Mutations in a Minibinder Directed at Carbonic Anhydrase

The target was a carbonic anhydrase from Planctomycetia.

Target sequence: MQKLVKGIHQFQQSTFASQKRLFERLTKGQHPLALFITCSDSRIDPSLITQTDPGELFIMRNAGNIVPAYGAVAGGEAATIEYAIGVLKIRDIIICGHSHCGAMGGLLAPDQIAKLPAVKSWLGQAEATARIIEENYAHISDPQALLTATVEENVLVQIENLRTHPSVAAALMRGDVKVHGWVYKFETGQVFAYKPEQGQYVPLAETLVEPKEVPVHLPAI

Starting minibinder: MSLDFLLRLRDEILAAWKSANAKDREEKEKGDNSDAAKIRKFRRKRFKYYLAQQYEQIQRQLRRFQ

Co-folded model of the target and the binder:
């Protein structure tokens, strides 16, 4: 606790004091560049890896960067997504998984979470990820490669669930919103972006060449 | 949605479908049978399945302009 208290006072005396104009602007409202959906894992800091200031990201975090299908749970995720699209008029939604994801590890090894009933119940919202891995990735023998494939697959599954949300579906139909699948490797600092036509995640640096976008903007129904 | 918007989306879906098929042929010619290549092929198949569903939805909406 003492380290956090010292950090607050250091922030007030240094960062806040040197950036008073920024914090004054924030009293007038927010205009985030993106809705950033990622894991609660302490090794992931969305503002750090994107080099953004307060007010630039609208952030949603949970165990495993999970977006429940619309109506599946009475959780805050649907409200956060609706607010981001309908009120803040955000045009870019990022679902960002990460390397060494403990939630995806738990999904692959249910006995490791057997004594964590809330976690187990929550990871039930990612059952499609587990089933796709079990049925279609049986040829991967290396446990670390399987975990990586699971992290990557889960981002795609959560994108599909995101499209079931009415605010997202309507905005996609108008061409007002784009959805991005990212995976962050904290051990290398690299971010990989999913390219559907290639079937793979590629380093963001390689997207400087004219990227081929997935042009589908219609609702998932 | 306007007719022009639907026709553009249809054309973009067809272009994305052709691009995914071209990637499948390219990897088959290289003979890459690695686990990574199997995953990429599976994901392109999943993507093409999604494109087919969206194409069907667009075609239904285009009939409203006949």
């Amino acid at each position: 606790m003492q380290k956090l208290v010292k950090g607050i006072h250091q922030f007030q005396q240094s960062t806040f004091a040197s950036q008073k104009r920024l914090f004054e602007r924030l009293t007038k409202g927010q205009h985030p560049l993106a809705l950033f959906i990622t894991c609660s894992d302490s090794r992931i800091d969305p503002s750090l890896i994107t080099q953004t200031d307060p007010g630039e990201l609208f952030i949603m975090r949970n165990a495993g960067n999970i977006v429940p299908a619309y109506g599946a749970v009475a959780g805050g995720e649907a409200a956060t997504i609706e607010y981001a699209i309908g009120v803040l008029k955000i045009r870019d939604i990022i679902i960002c998984g990460h390397s060494h994801c403990g939630a995806m590890g738990g999904l692959l090894a249910p006995d490791q979470i057997a004594k964590l009933p809330a976690v187990k119940s929550w990871l039930g919202q990612a059952e499609a990820t587990a089933r796709i891995i079990e049925e279609n990735y049986a040829h991967i023998s290396d446990p670390q490669a399987l975990l990586t494939a699971t992290v990557e697959e889960n981002v795609l599954v959560q994108i599909e669930n995101l499209r079931t949300h009415p605010s997202v579906a309507a905005a996609l139909m108008r061409g007002d919103v784009k959805v991005h699948g990212w995976v962050y490797k904290f051990e290398t600092g690299q971010v990989f972006a999913y390219k559907p036509e290639q079937g793979q995640y590629v380093p963001l640096a390689e997207t400087l060449v004219e990227p081929k976008e997935v042009p589908v903007h219609l609702p998932a129904i | 949605m306007s007719l022009d918007f639907l026709l553009r989306l249809r054309d973009e879906i067809l272009a994305a479908w052709k691009s995914a098929n071209a990637k499948d042929r390219e990897e088959k010619e290289k003979g890459d049978n690695s686990d990574a290549a199997k995953i990429r092929k599976f994901r392109r198949k999943r993507f093409k399945y999604y494109l087919a569903q969206q194409y069907e939805q667009i075609q239904r909406q285009l009939r409203r302009f006949q």

Every structure and effect described here was computed from a prediction of the complex, and none was measured.

1. Binder arginine 40, which lay in helix 2 against target Gly199 and Gln200, was mutated to alanine. The variant was predicted to outperform the starting design and became the parent, the best design so far and the basis for further mutation. Ala40 kept only the Gln200 contact, while binder Arg43 gained a salt bridge to target Glu153, so the benefit may have been indirect.

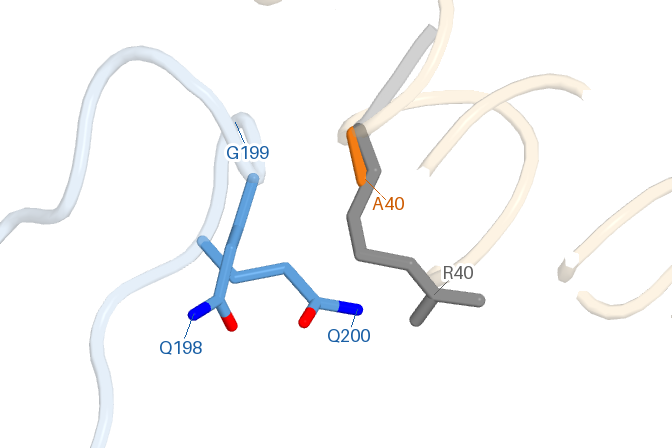
Arginine 40 to alanine beside target Gly199 and Gln200, with the old side chain gray, the new one orange and target residues blue. In every panel, a dashed line is a polar contact in that particular model; some don't hold up in repeat predictions, and the text doesn't count them.

2. Phenylalanine 47 in helix 2, resting on target Pro196 and Glu197, was changed to tryptophan. With this mutation, predicted binding weakened sharply, and the parent was kept. The variant could not be placed reliably on the target; perhaps the larger ring did not fit this parent's interface.

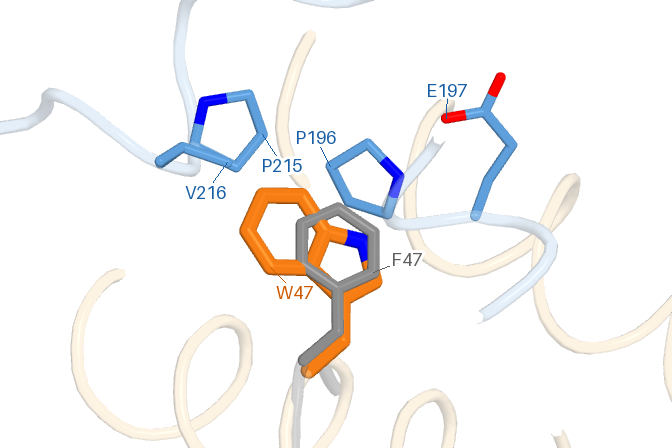
Phenylalanine 47 to tryptophan, with target Pro196, Glu197, Pro215 and Val216.

3. This variant combined leucine 9 to phenylalanine, arginine 46 to leucine, isoleucine 58 to valine and glutamine 61 to glutamate. Leu9 in helix 1 had touched target Pro219; in helix 2, Arg46 had paired with target Glu153, and the other two had met Ile221. Modelled recognition of the target was far poorer, and all four were discarded. No dependable pose emerged. Loss of the salt bridge was a plausible cause, though not an isolated one.

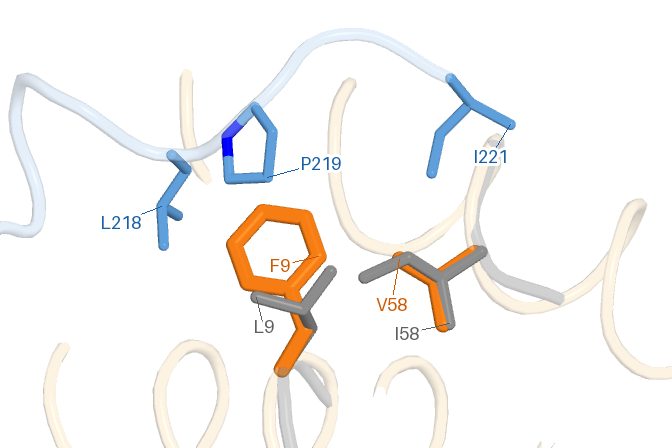
Leucine 9 to phenylalanine and isoleucine 58 to valine, overlaid on the parent's pose near target Leu218, Pro219 and Ile221.

4. Alanine 20 in helix 1, which only grazed target Glu197, was mutated to serine. The change seemed to hurt predicted binding and was dropped. Ser20 met Glu197 more fully, but binder Arg43 lost its hydrogen bond to target Tyr137, suggesting that even a small addition here could disturb helix 2.

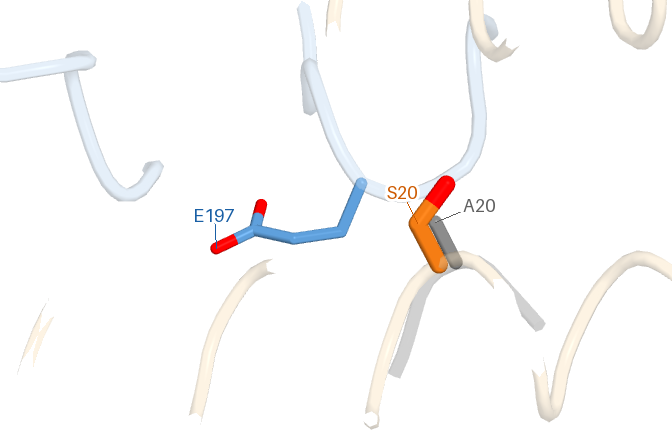
Alanine 20 to serine, beside target Glu197.

5. Phenylalanine 42 to tyrosine was paired with phenylalanine 47 to leucine in helix 2. The first ring had lain against target Asn136 and Tyr137, the second against Pro196 and Glu197. The parent was predicted to remain much the better binder and was retained. The variant's placement was uncertain, so the added hydroxyl and the lost ring could not be judged separately.

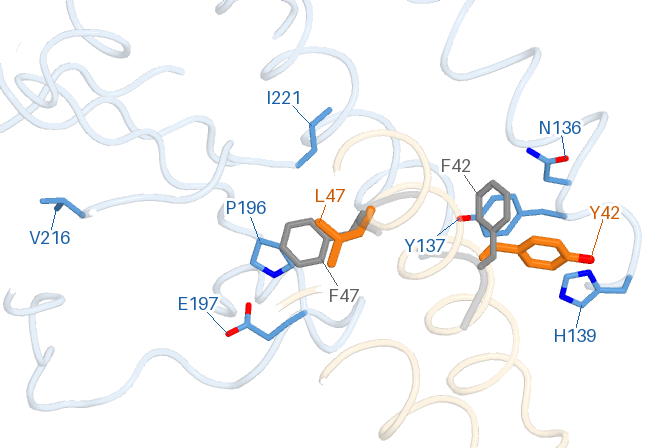
Phenylalanine 42 to tyrosine and phenylalanine 47 to leucine, with target Asn136, Tyr137, Pro196 and Glu197.

6. Phenylalanine 5 to glutamine and lysine 23 to tyrosine in helix 1 accompanied tyrosine 50 to tryptophan in helix 2. Lys23 had contacted target Gln198, while Phe5 and Tyr50 had only brushed target Met173 and Glu160, respectively. With these mutations, computed binding improved, and all were carried forward. Tyr23 lay against target Glu197 and Gln198, hydrogen bonding to the latter, Trp50 reached target Pro215, and Gln5 had no stable contact. The broader aromatic surfaces may have helped, although no mutation was tested alone.

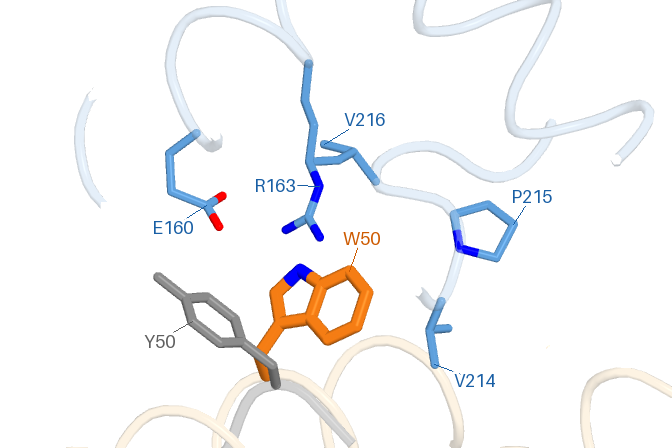
Tyrosine 50 to tryptophan, near target Glu160, Arg163 and Pro215.

7. Arginine 43 in helix 2 was mutated to asparagine. It had formed a salt bridge with target Glu152, leaned on Tyr194 and hydrogen bonded to the Gly199 backbone. In this variant, predicted recognition was far poorer, and the parent stood. Asn43 held only Gly199, and the binder shifted, losing contacts with target Ile132, Asn136 and Ile140. The short, neutral amide probably lacked the reach and charge suited to this acidic site.

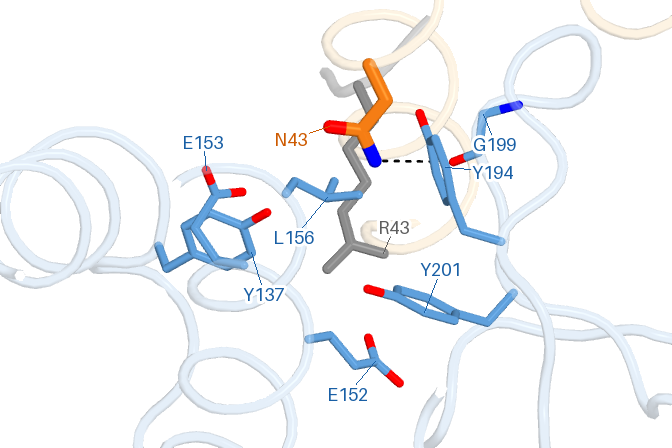
Arginine 43 to asparagine, among target Glu152, Glu153, Tyr194 and Gly199.

8. Leucine 9 to tyrosine was combined with tyrosine 49 to aspartate. Leu9 had touched target Leu218, whereas Tyr49 in helix 2 had no lasting contact. The pair seemed to help predicted binding and entered the parent. Tyr9 still touched Leu218, Asp49 remained unengaged, and binder Arg43 exchanged its hydrogen bond to target Gly199 for one to Tyr137. These contacts did not clearly explain the gain.

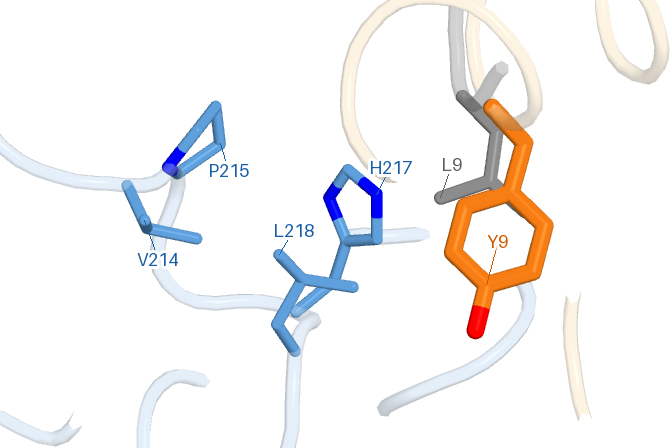
Leucine 9 to tyrosine, near target His217 and Leu218.

9. The next variant carried glutamate 12 to tyrosine, phenylalanine 42 to leucine and arginine 43 to histidine. Glu12 in helix 1 had touched target Pro215, Phe42 had met target Asn136 and Tyr137, and Arg43 had bridged target Glu152 and Glu153. The parent was expected to bind better and was kept. In a shifted pose, Tyr12 met target Val216 and His217, and Leu42 retained only Asn136. His43 hydrogen bonded to target Tyr137, Glu153 and Gly199, which perhaps did not compensate for the lost salt bridges.

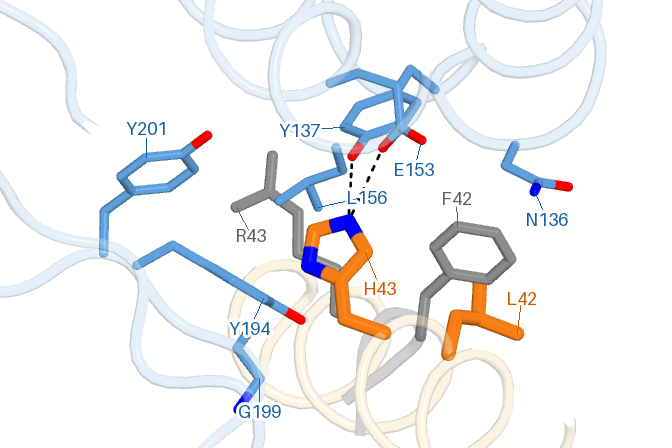
Arginine 43 to histidine and phenylalanine 42 to leucine, with target Asn136, Tyr137 and Glu153.

10. Glutamate 12 to aspartate and arginine 46 to asparagine replaced residues that had contacted target Pro215 and Glu153, respectively. With both mutations, modelled binding weakened greatly, and neither was kept. No reliable arrangement was found. As in variant 3, removing the positive charge opposite Glu153 was a likely but unproven cause.

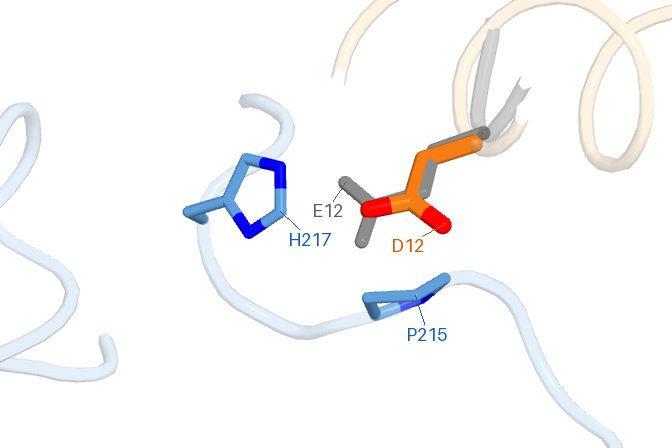
Glutamate 12 to aspartate, overlaid on the parent's pose near target Pro215 and His217.

11. Alanine 40, now against target Gly199 and Gln200, was mutated back to arginine. Predicted recognition was better in this variant, which became the parent. Arg40 touched the same residues, but the binder shifted, bringing its Tyr9 onto target Leu172 and Met173 and its Met1 onto target Arg174, while losing contacts with Ile140. Since the opposite mutation had also been favored, the preference here apparently depended on the surrounding sequence.

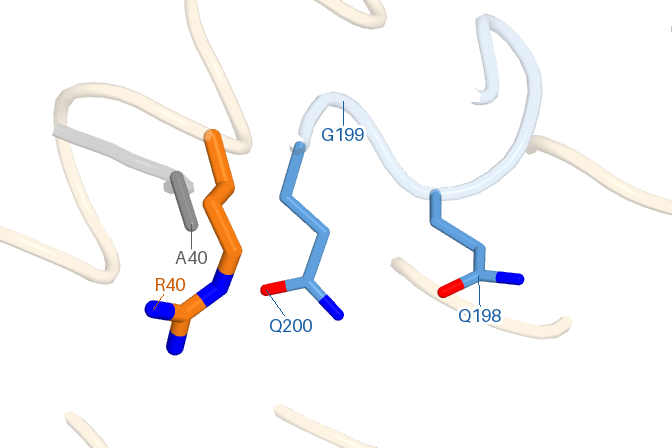
Alanine 40 to arginine, beside target Gln198, Gly199 and Gln200.

12. Alanine 20, still at the edge of target Glu197, was mutated to tyrosine. The change seemed to hurt computed binding severely and was rejected. Tyr20 barely reached Glu197, and binder Arg44 lost its hydrogen bond to the backbone of target Gln198. As with serine, a larger residue may have unsettled contacts elsewhere.

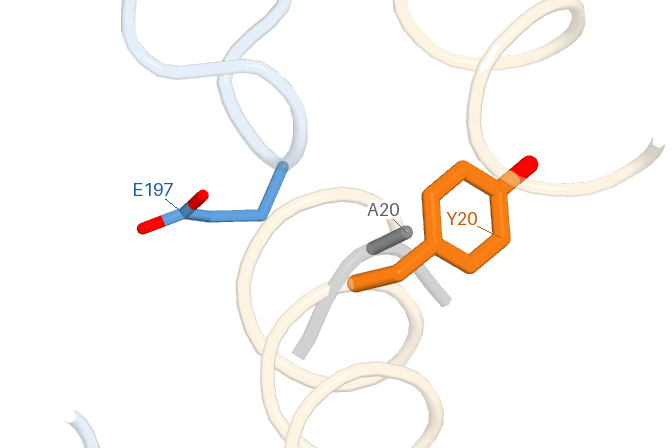
Alanine 20 to tyrosine, beside target Glu197.

13. Tyrosine 9, lying on target Leu172 and Met173, was returned to leucine. The parent was predicted to be the better binder by a wide margin, so tyrosine stayed. Leu9 touched target Arg174 and Gly175 instead. This single mutation isolated the value of Tyr9 in the current pose, where its ring probably covered the hydrophobic patch more effectively.

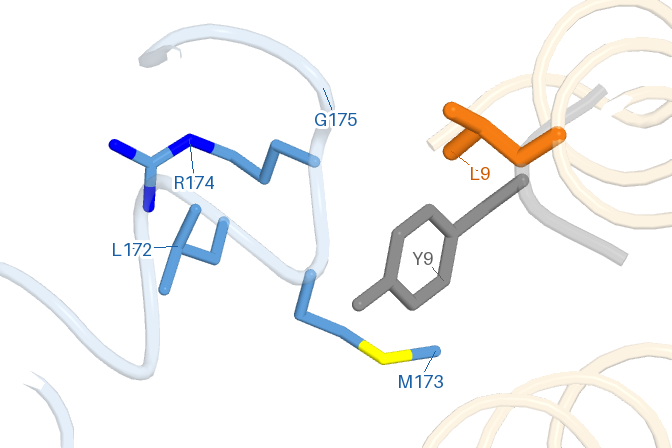
Tyrosine 9 to leucine, with target Leu172, Met173, Arg174 and Gly175.

14. Leucine 14 in helix 1, which had no persistent target contact, was mutated to asparagine. With this mutation, predicted binding held about steady, and the parent was left unchanged. Asn14 was equally unengaged, consistent with a position outside the interface.

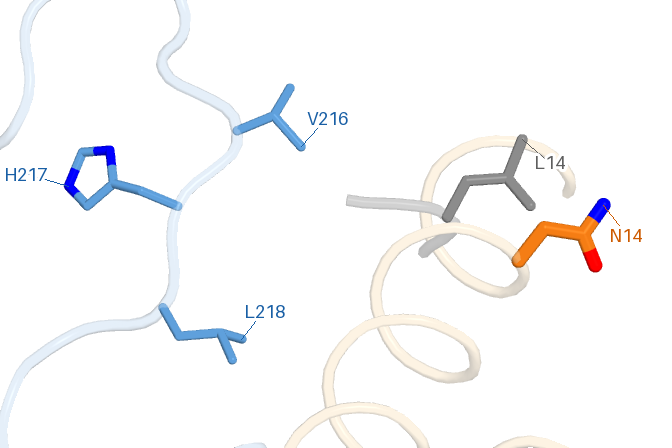
Leucine 14 to asparagine, with target Val216, His217 and Leu218.

15. Helix 2 received arginine 44 to glutamine, arginine 46 to tyrosine, phenylalanine 47 to serine and glutamine 57 to histidine. On the target, the first had contacted Glu197 and Gln198, the second Glu153, Leu156 and Glu160, the third Pro196 and Glu197, and the fourth Met173. Modelled recognition was far poorer, and the set was discarded. The pose was unresolved; removing salt bridges, a backbone hydrogen bond and an aromatic contact together probably stripped away too much of the interface.

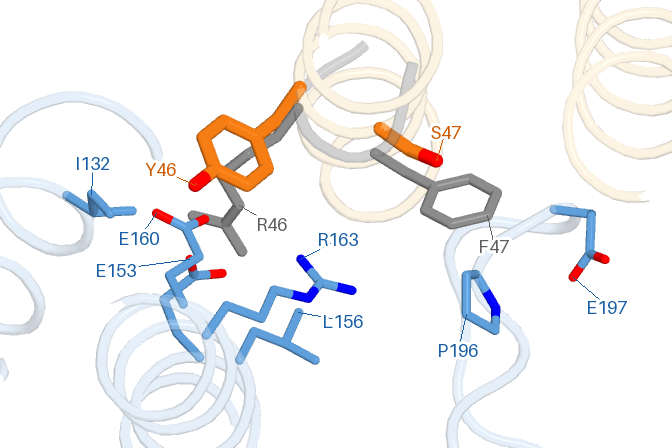
Phenylalanine 47 to serine and arginine 46 to tyrosine, overlaid on the parent's pose near target Glu153, Glu160 and Pro196.

16. Serine 19 to phenylalanine was joined by phenylalanine 42 to tyrosine and arginine 43 to threonine. Ser19 in helix 1 had touched target Glu197, Phe42 had met target Ile132, and Arg43 had paired with target Glu152 and Glu153. The changes seemed to hurt predicted binding greatly and were not adopted. No trustworthy pose resulted. Losing Arg43 was a likely cause, although Tyr42 had also appeared in a much poorer variant.

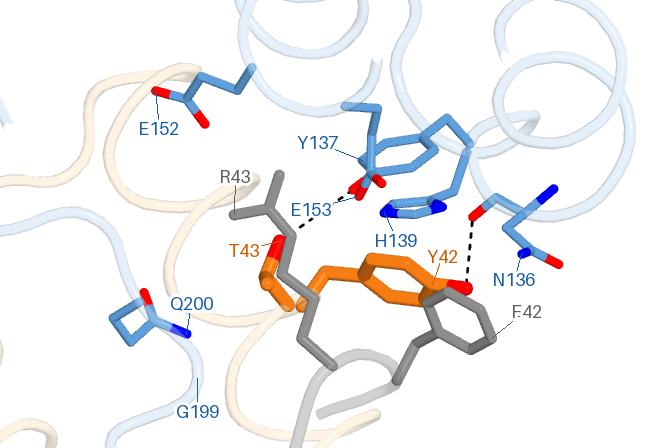
Arginine 43 to threonine and phenylalanine 42 to tyrosine, near target Tyr137, Glu152 and Glu153.

17. This variant combined glutamate 12 to glutamine, phenylalanine 42 to methionine, phenylalanine 47 to tryptophan and glutamate 56 to arginine. Phe42 had touched target Ile132, and Phe47 target Pro196 and Glu197; neither Glu12 nor Glu56, in helix 2, had a steady partner. The variant was predicted to outperform the parent and replaced it. Met42 met target Asn136, Trp47 lay against target Arg163 and Pro196, and Gln12 and Arg56 stayed unengaged. An indole ring can stack favorably on arginine, but tryptophan alone had fared badly in variant 2, so its acceptance presumably depended on accompanying or intervening mutations.

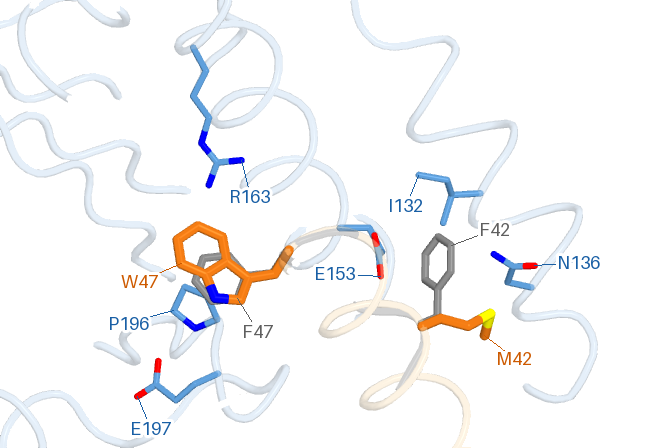
Phenylalanine 47 to tryptophan and phenylalanine 42 to methionine, with target Asn136, Arg163 and Pro196.

Variant 17 was the best design overall, with a confidently modelled interface and far better predicted binding than the start. It carried the new residues Gln5, Tyr9, Gln12, Tyr23, Met42, Trp47, Asp49, Trp50 and Arg56.

Final sequence: MSLDQLLRYRDQILAAWKSANAYDREEKEKGDNSDAAKIRKMRRKRWKDWLAQQYRQIQRQLRRFQ

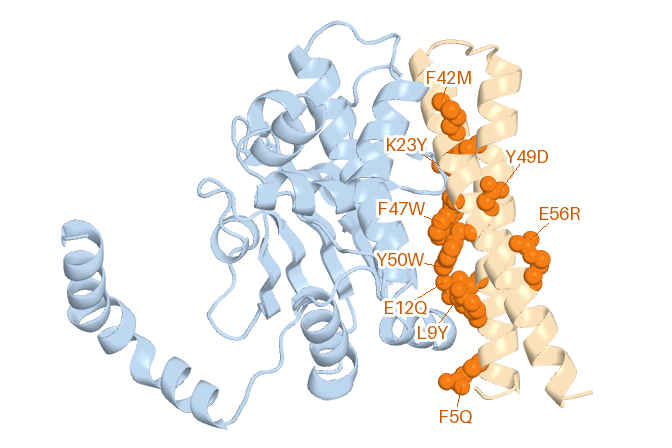
The final complex, with the target pale blue, the binder pale orange and side chains that differ from the start as orange spheres.

Against this target, the predictions favored long, positively charged side chains on helix 2: binder Arg43 facing target Glu152 and Glu153, binder Arg46 facing target Glu153 and Glu160, and binder Arg44 reaching the target's Gln198 backbone. Around these they favored aromatic residues, most clearly Tyr9 on target Leu172 and Met173. Tyr23 on the target's Glu197 and Gln198 loop, and Trp47 and Trp50 on target Arg163, were supported only in combination with other mutations.

The predictions disfavored enlarging binder Ala20, and every variant that replaced Arg43 or Arg46 or removed the aromatic ring at position 47, although the last two changes were never made alone. Position 42 accepted hydrophobic phenylalanine or methionine. The choice between alanine and arginine at position 40, or phenylalanine and tryptophan at 47, appeared to depend on the rest of the binder.